# In silico maturation of an antibody Fv against a DUF2200 domain-containing protein

The target was a DUF2200 domain-containing protein from *Cyclobacterium qasimii*; the sequence used may be one domain of it.

Target sequence: MHQVIEWLTGYDEKQQQALIASKATFETFFQQATLNPNVHLIKGLICGYRVEEITNQLTQQVRWLNKLVDELAKGKKMEKIMRVN

Starting Fv, VH and VL: VH: DVQLQESGPSLVKPSQTLSLTCSVTGDLILIFRSSWIRKFPGNRLEYMGYVKSSGKTYYNPSLKSRISITRDTSKNQYYLDLNSVTTEDTATYYCANRNLNYWGQGTLVTVSA VL: DIVLTQSPATLSVTPGNSVSLSCRASQSIGYMLHWYQQKSHESPRLLIKYTRWLVSGIPSRFSGSGSGTDFTLSINSVETEDFGMYFCQQAVTEIATFGGGTKLEIK

The predicted pose of the binder on its target:
């Protein structure tokens, strides 16, 4: 879990814990995030919508997170979750 | 929101070390990651380096190991040291966060004999 | 190193007209490009992140487009407060690089 979030956002485990403890909104959570350069390789369906086609910024960021977490929960290997070019 | 303030000398002599402080206040400062950027006369911006929350640093190769970025997490302060300065280091120096959406006001540092 | 080339260096425009500013990367950077405005005696201001995402509080007359190596900042109906320097920045590498800037000035 923490490794996937770090790959997506650049936040290490301590930073993630601080954000959770502060009850940060997703907007606040993504405000200082440094998105991985390969986020554009995150593709596929979540809740009936293709994540690559979402136009709203915050919605897409949250769906990227949801997509990666879903892949982790389904047993996908970390090296496949952490997209490489 | 975070707020950033640069402080330090405005005049430095050649061959000396330029030392600046960035003081950080505001929300969620524990997740803050510091960057230093400078703007030369003629409007060229140069990203100098940054420090991760782990303390690991990343430096622009153009600064040829003259640069050091350190921190004091108890004071929420970040420090830039640039060694062996020349007149070509005259610039406005900014601190900012890693994703560059929060910037300090900038401080002009002139390197002159 | 990733080099960003901005063109034109200076762009003269009458307020009310629309303009486009170009940023070209020396290699593909996907969508990892940000745009900044810097007015005289001010700090850089983030306008657009990740090619097309308008930052909260930035007027909707600003927009961004492109991908890979070719990127555009567009200003629809330039206002007098828009004059100043514009910079692109790549967000792929640990050490960011900036373009040389475009000066937007009154015609």

Residues are numbered sequentially along each chain. All structures here are computational models, and the effects on binding are estimates derived from them; none has been tested at the bench.

The modelled site combined helical target residues (among them Y11's neighbours K14, Q15, A18 and L19, then Q31, and Q57, Q61 and W64) with the loop Q32–P37. In the starting model, VH CDR-H1 lay over Y11, Q15 and L19, and CDR-H3 hydrogen-bonded around Q31–A33. On the VL side, CDR-L2 covered L35, Q57, Q61 and W64, while CDR-L1 reached P37 and H40.

## 1. VH R33K with VL Y50F

This candidate joined a CDR-H1 mutation to one in CDR-L2, and it underperformed the starting design in silico by a wide margin. R33 had hydrogen-bonded to T34 and to the backbone of G10 and Q32 on the target, and had packed against Y11. VL Y50 had packed on L35 and hydrogen-bonded to its backbone. The model placed neither replacement reliably, so the new contacts cannot be read, nor can the loss be assigned to one mutation. The starting design remained the running best.

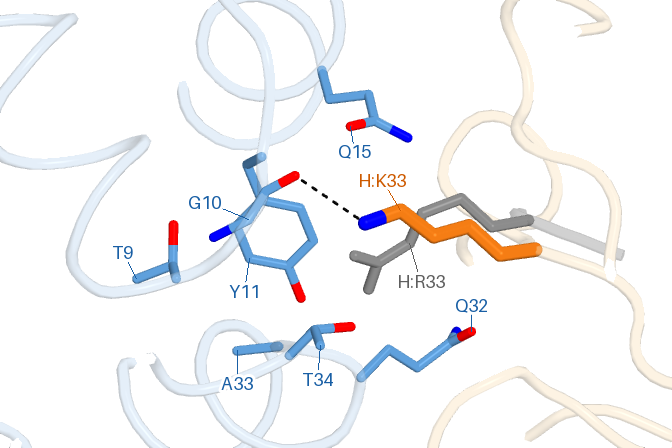
VH R33K, with the old side chain in gray, the new one in orange and target residues including Y11, Q32 and T34 in blue. Each close-up shows one of several predicted models, with close polar atoms joined by dashes; a bond that most other predictions lack is treated as absent in the text.

## 2. VH L28Y

L28Y, in CDR-H1, was predicted to be strongly damaging. L28 had packed on L19 of the target, a contact between two aliphatic side chains. The tyrosine had no reliable modelled position; its greater bulk and polar hydroxyl may have suited this spot poorly. The running best was unchanged.

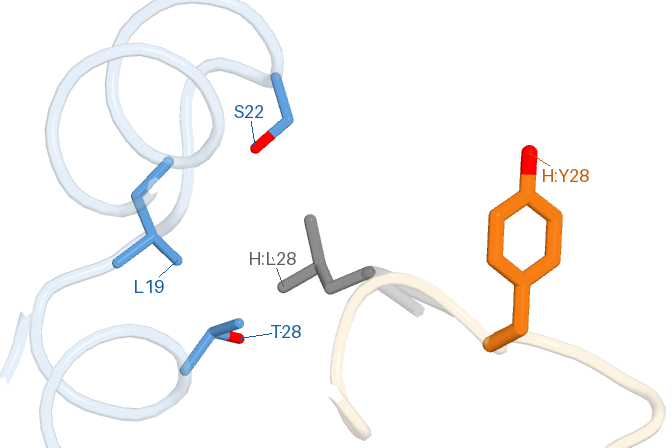
VH L28Y laid onto the earlier design's pose, near target residues L19, S22 and T28.

## 3. VL V92Y

V92Y, in CDR-L3, outperformed the starting design in silico and became the running best. The valine had made only marginal contact with P37 in the target loop, whereas the tyrosine packed against it. A likely reason is that the larger aromatic side chain offered more surface to the proline.

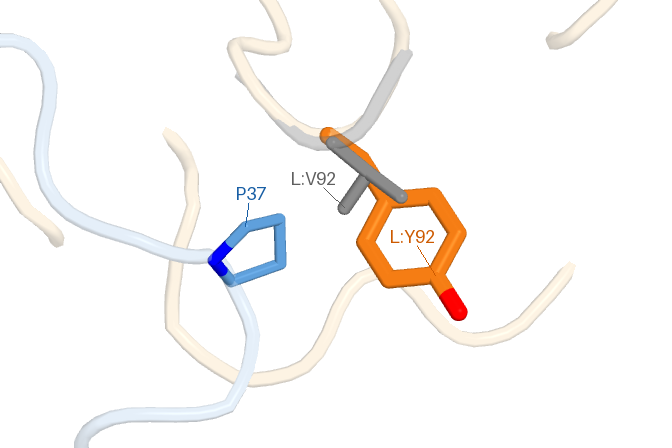
VL V92Y beside target residue P37.

## 4. VL Y50M

With Y92 in place, Y50M in CDR-L2 was predicted to be tolerated, performing about level with the running best, which was kept. Methionine still packed on L35 but gave up the tyrosine's hydrogen bond to that residue's backbone. Elsewhere, VL Y92 gained a hydrogen bond to N85. Retained nonpolar packing on L35 may explain much of the tolerance.

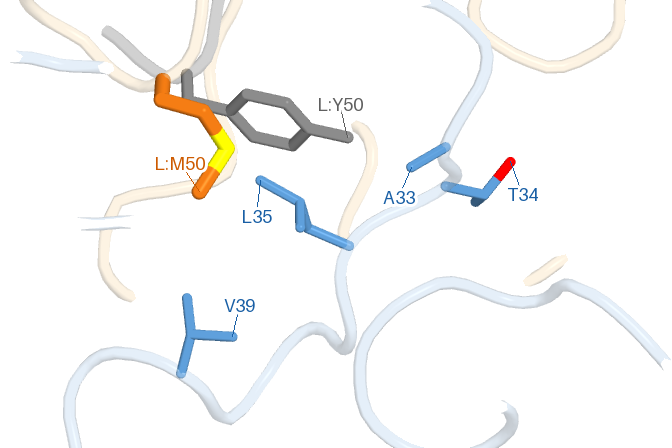
VL Y50M, with target residues A33, T34, L35 and V39.

## 5. VH L30G with VH R33Y

This pair of CDR-H1 mutations underperformed the running best in silico and was not carried forward. L30 had packed on A18; glycine, lacking a side chain, left only a faint contact with Q15. At position 33, tyrosine kept a hydrogen bond to the backbone of G10 and lost the one to Q32, while gaining packing and a hydrogen bond at Q15. Lost nonpolar contact at A18 may have contributed, but the two effects were not separated.

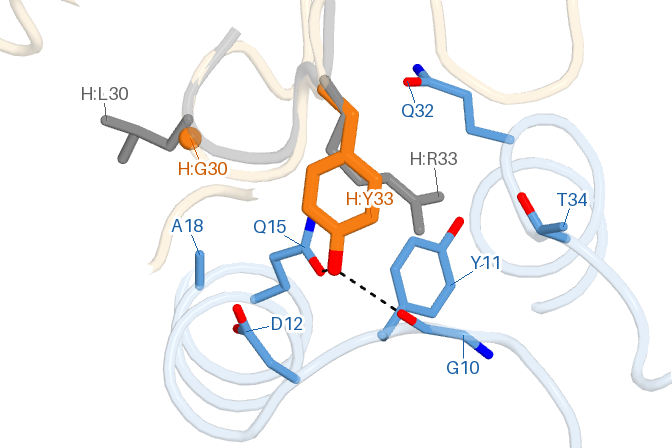
VH L30G and R33Y, with target residues including Y11, Q15, A18 and Q32.

## 6. VH I31A with VL Y50K

Shortening a CDR-H1 side chain while placing a charge in CDR-L2 was predicted to be severely damaging. I31 had packed on Y11, Q15, L19 and Q32, and its backbone had hydrogen-bonded to Q15. VL Y50 had contacted L35 through packing and a hydrogen bond to the backbone. Neither new residue was placed reliably. Lysine's charge beside L35 is a plausible problem, as is alanine's smaller surface, but the joint test cannot apportion the loss. The running best stood.

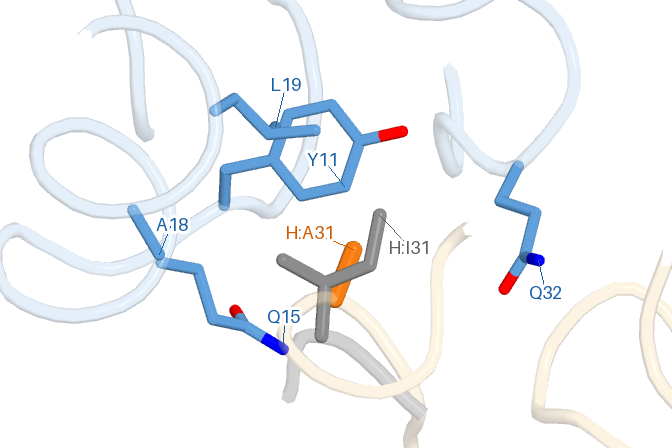
VH I31A, with target residues Y11, Q15, A18, L19 and Q32.

## 7. VL W53L

W53L, in CDR-L2, fell far below the running best in silico and was dropped. The tryptophan had spanned L35, Q57, Q61 and W64; leucine packed only on Q57. Contacts from neighbouring VL residues also disappeared: Y31 with H40, and R52 with Q60. The smaller, non-aromatic side chain probably could not cover the same surface.

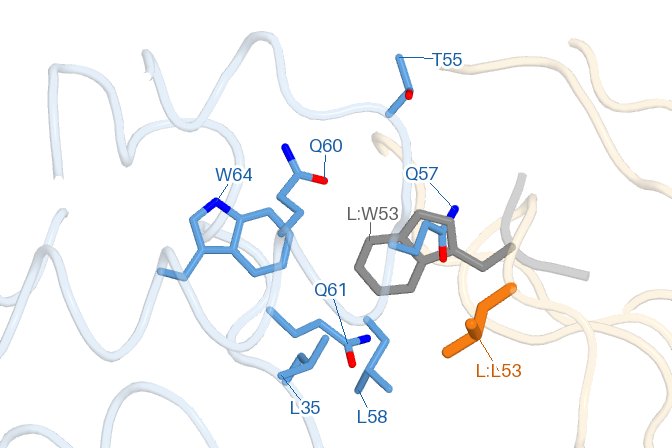
VL W53L, with target residues including L35, Q57, Q61 and W64.

## 8. VH L30I

The CDR-H1 mutation L30I was predicted to be tolerated, with no clear change, and the running best was retained. Leucine and isoleucine both packed on A18 of the target. They are similar in size and nonpolar character, which fits the neutral result.

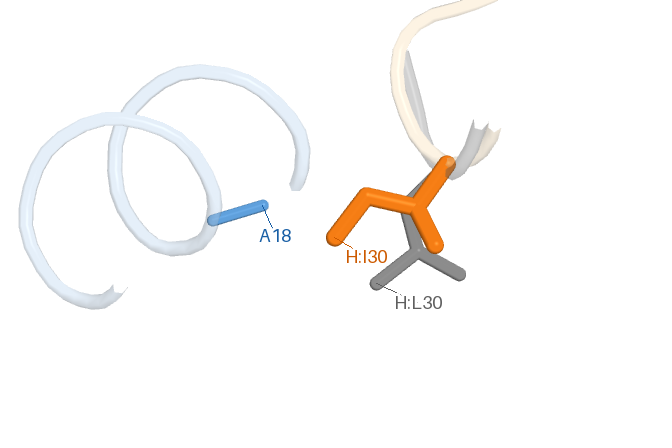
VH L30I against target residue A18.

## 9. VH R33I with VL Y31M

This pairing of CDR-H1 and CDR-L1 mutations was predicted to be advantageous and became the running best. Locally it looked like a loss: R33's hydrogen bonds to the backbone of G10 and Q32 vanished without steady replacements, and VL M31 exchanged packing on H40 for slight contact with V39 and W64.

The binding pose, however, shifted. VH L30 now packed on L19, its backbone hydrogen-bonded to Q32, and F32 packed on Y11. VH I31 surrendered its contacts with Q15 and L19. The rearrangement may account for the gain, though neither mutation can be credited alone.

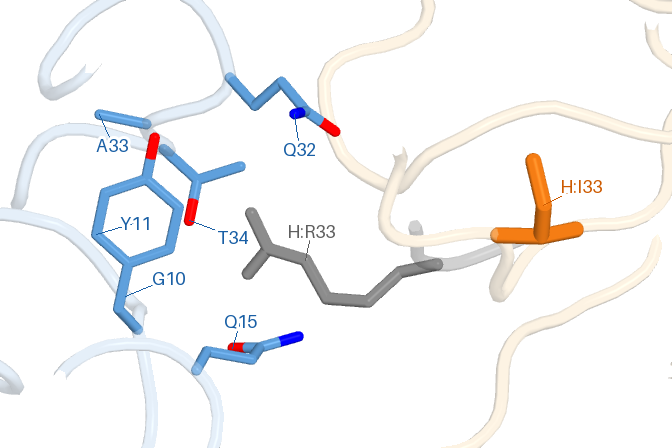
VH R33I, with target residues including G10, Y11, Q15 and Q32.

## 10. VH Y102W

Y102W, in CDR-H3, underperformed the running best in silico and was set aside. Y102 had hydrogen-bonded to Q31 and packed on Q31 and Q32. Tryptophan made only weak contact with Q32, and nearby VH N99 lost its packing on A33. Loss of the polar interaction with Q31 is one plausible cause.

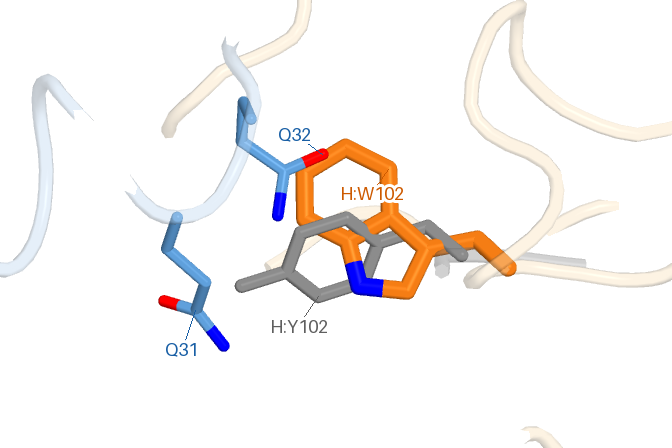
VH Y102W, with target residues Q31 and Q32.

## 11. VH F32L with VH N99S

Mutating CDR-H1 and CDR-H3 together was predicted to be damaging, so the running best did not change. F32 had packed on Y11, Q15, A18 and L19; leucine reached only Y11 and Q15, and the backbone hydrogen bond to Q32 was lost. N99 had hydrogen-bonded to the backbone of Q31, Q32 and A33, of which serine kept only Q32. VH L30 also lost its packing on L19. Both sites contracted, leaving their shares of the penalty unresolved.

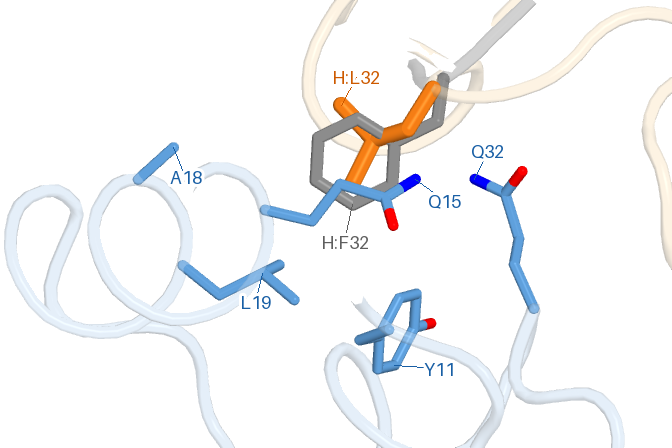
VH F32L, with target residues Y11, Q15, A18, L19 and Q32.

## 12. VH F32W

Tryptophan at the same CDR-H1 position, this time alone, also underperformed the running best in silico. It kept packing only on Q15, losing Y11, A18 and L19 as well as the backbone hydrogen bond to Q32. VH S53 and N101 lost hydrogen bonds to D12 and the Q31 backbone, while VL K49 gained one to the latter. The bulkier ring system probably fitted less well. F32 stayed.

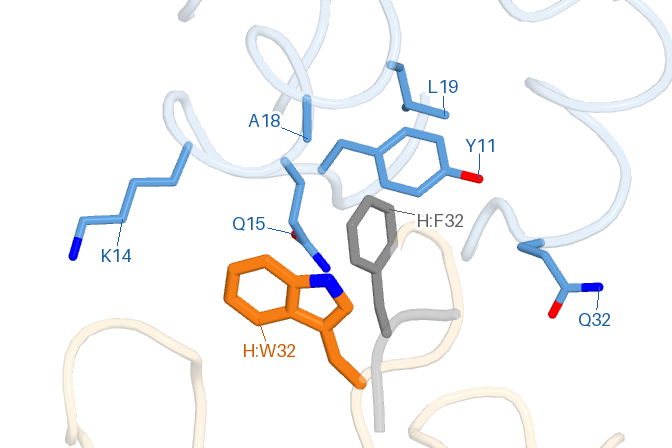
VH F32W, with target residues including Y11, K14, Q15 and L19.

## 13. VH F32M

F32M was likewise predicted to be damaging and was not adopted. Methionine, nonpolar but not aromatic, held no steady contact with the target. VH I31 regained packing and a backbone hydrogen bond at Q15, but L30 and S53 lost backbone hydrogen bonds to Q32 and D12. The loss of phenylalanine's broad packing is the simplest explanation.

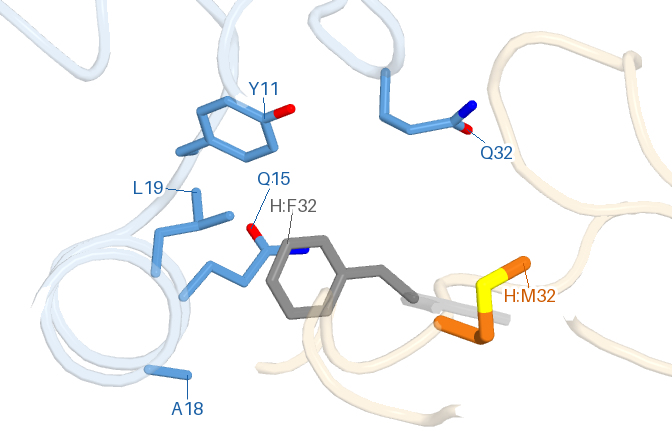
VH F32M, with target residues Y11, Q15, A18, L19 and Q32.

## 14. VL Y92V

Restoring the original CDR-L3 valine performed about level with the running best in silico; Y92 was kept. Packing on P37 weakened to slight contact, as in the starting design. The tyrosine's earlier advantage therefore did not clearly persist in the shifted pose, and its contact with P37 appeared helpful at most in some contexts.

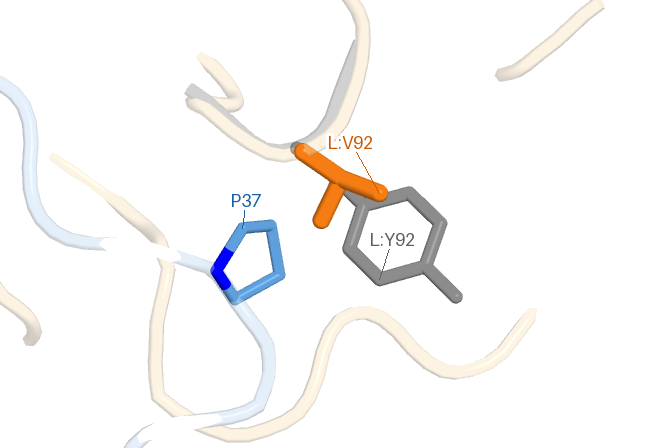
VL Y92V beside target residue P37.

## 15. VH N99A

N99A, in CDR-H3, outperformed its predecessor in silico and became the running best. Alanine retained packing on Q32 but lost packing on A33 and the asparagine's hydrogen bonds to the backbone of Q31, Q32 and A33. The listed contacts do not explain why losing these was predicted to help.

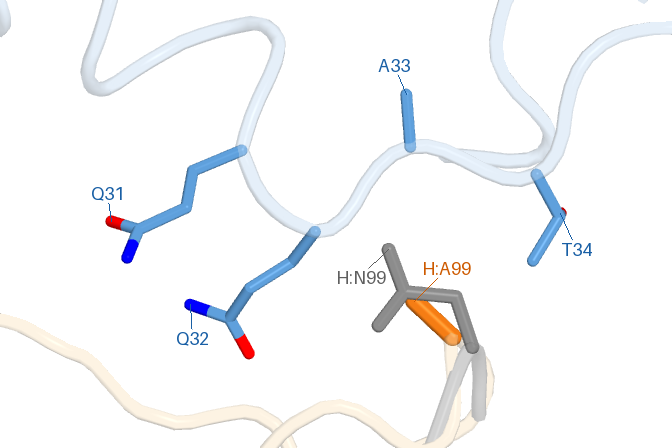
VH N99A, with target residues Q31, Q32, A33 and T34.

## 16. VH I31V with VL M31R

This combination of CDR-H1 and CDR-L1 mutations was predicted to be damaging, leaving the running best in place. V31 actually gained packing on Y11, L19 and Q32 and a backbone hydrogen bond to Q15, where I31 had only brushed Q32. But F32 lost packing on Y11 and Q15, and L30 lost its backbone hydrogen bond to Q32. VL R31 made no steady contact, whereas M31 had lightly touched V39 and W64. The disturbance around F32 may matter, but the mutations were not tested separately.

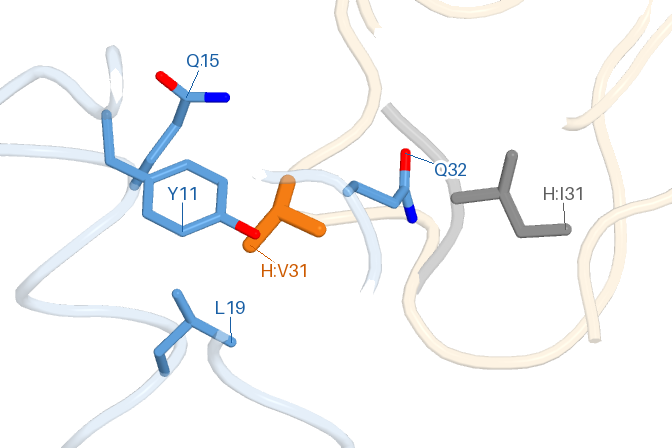
VH I31V, with the old binder laid onto the new pose and target residues Y11, Q15, L19 and Q32.

## 17. VL W53F with VL A91V

Mutating CDR-L2 and CDR-L3 together underperformed the running best in silico, and neither change was kept. F53 packed on Q57 but lost the tryptophan's contacts with L35, Q61 and W64. At position 91, both alanine and valine only grazed P37. The smaller aromatic ring at 53 is the likelier source of the loss, although A91V was not isolated.

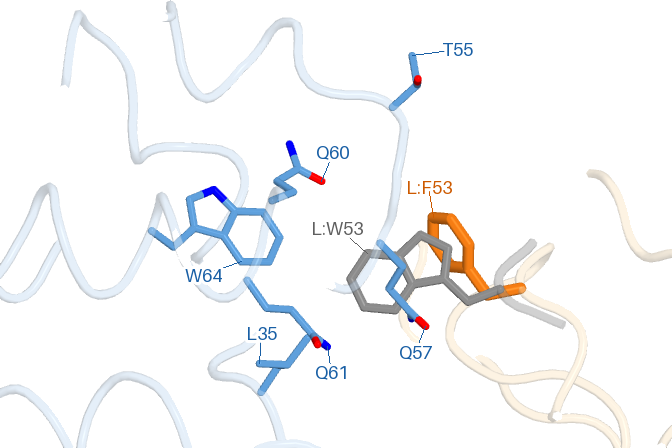
VL W53F, with target residues including L35, Q57, Q61 and W64.

## Final design

The overall best was the candidate carrying VH R33I and N99A with VL Y31M and V92Y. It was predicted to outperform the starting design by a wide margin, with a confidently modelled interface.

Final Fv, VH and VL: VH: DVQLQESGPSLVKPSQTLSLTCSVTGDLILIFISSWIRKFPGNRLEYMGYVKSSGKTYYNPSLKSRISITRDTSKNQYYLDLNSVTTEDTATYYCANRALNYWGQGTLVTVSA VL: DIVLTQSPATLSVTPGNSVSLSCRASQSIGMMLHWYQQKSHESPRLLIKYTRWLVSGIPSRFSGSGSGTDFTLSINSVETEDFGMYFCQQAYTEIATFGGGTKLEIK

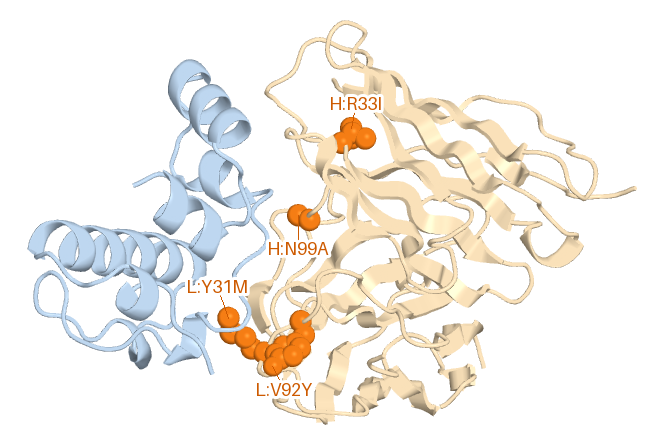
The whole final complex, with the target in pale blue, the binder in pale orange and the side chains that differ from the start as orange spheres.

## What this target wants from a binder

The predictions favor a broad aromatic and nonpolar footprint supported by selected polar contacts. VL W53 was the clearest anchor: it covered L35, Q57, Q61 and W64, leucine was far worse, and phenylalanine was worse in a paired test. VH F32 was similarly demanding beside Y11, Q15 and L19. Tryptophan and methionine each failed to match it alone, as did leucine alongside N99S.

Around A18, VH position 30 favored a branched aliphatic residue; leucine and isoleucine performed alike, while glycine was tested only with R33Y. VH L28 should not become tyrosine. At VH 102, tyrosine was preferred to tryptophan, consistent with its hydrogen bond to Q31.

Some positions allowed more freedom. VL 50 accepted tyrosine or methionine against L35; phenylalanine and lysine appeared only in poor pairs, so their own effects remain uncertain. VL 92 accepted tyrosine or valine near P37 in the later pose. At VH 99, alanine surpassed asparagine, a warning against judging a design by its hydrogen bonds alone. The gain from VH R33I with VL Y31M belongs to the pair.

In the final model, VH K52 formed a salt bridge with E6, and S53 hydrogen-bonded to D12, contacts worth preserving although neither residue was varied. VH R71 lay near the like-charged K14, so further positive charge there is best avoided.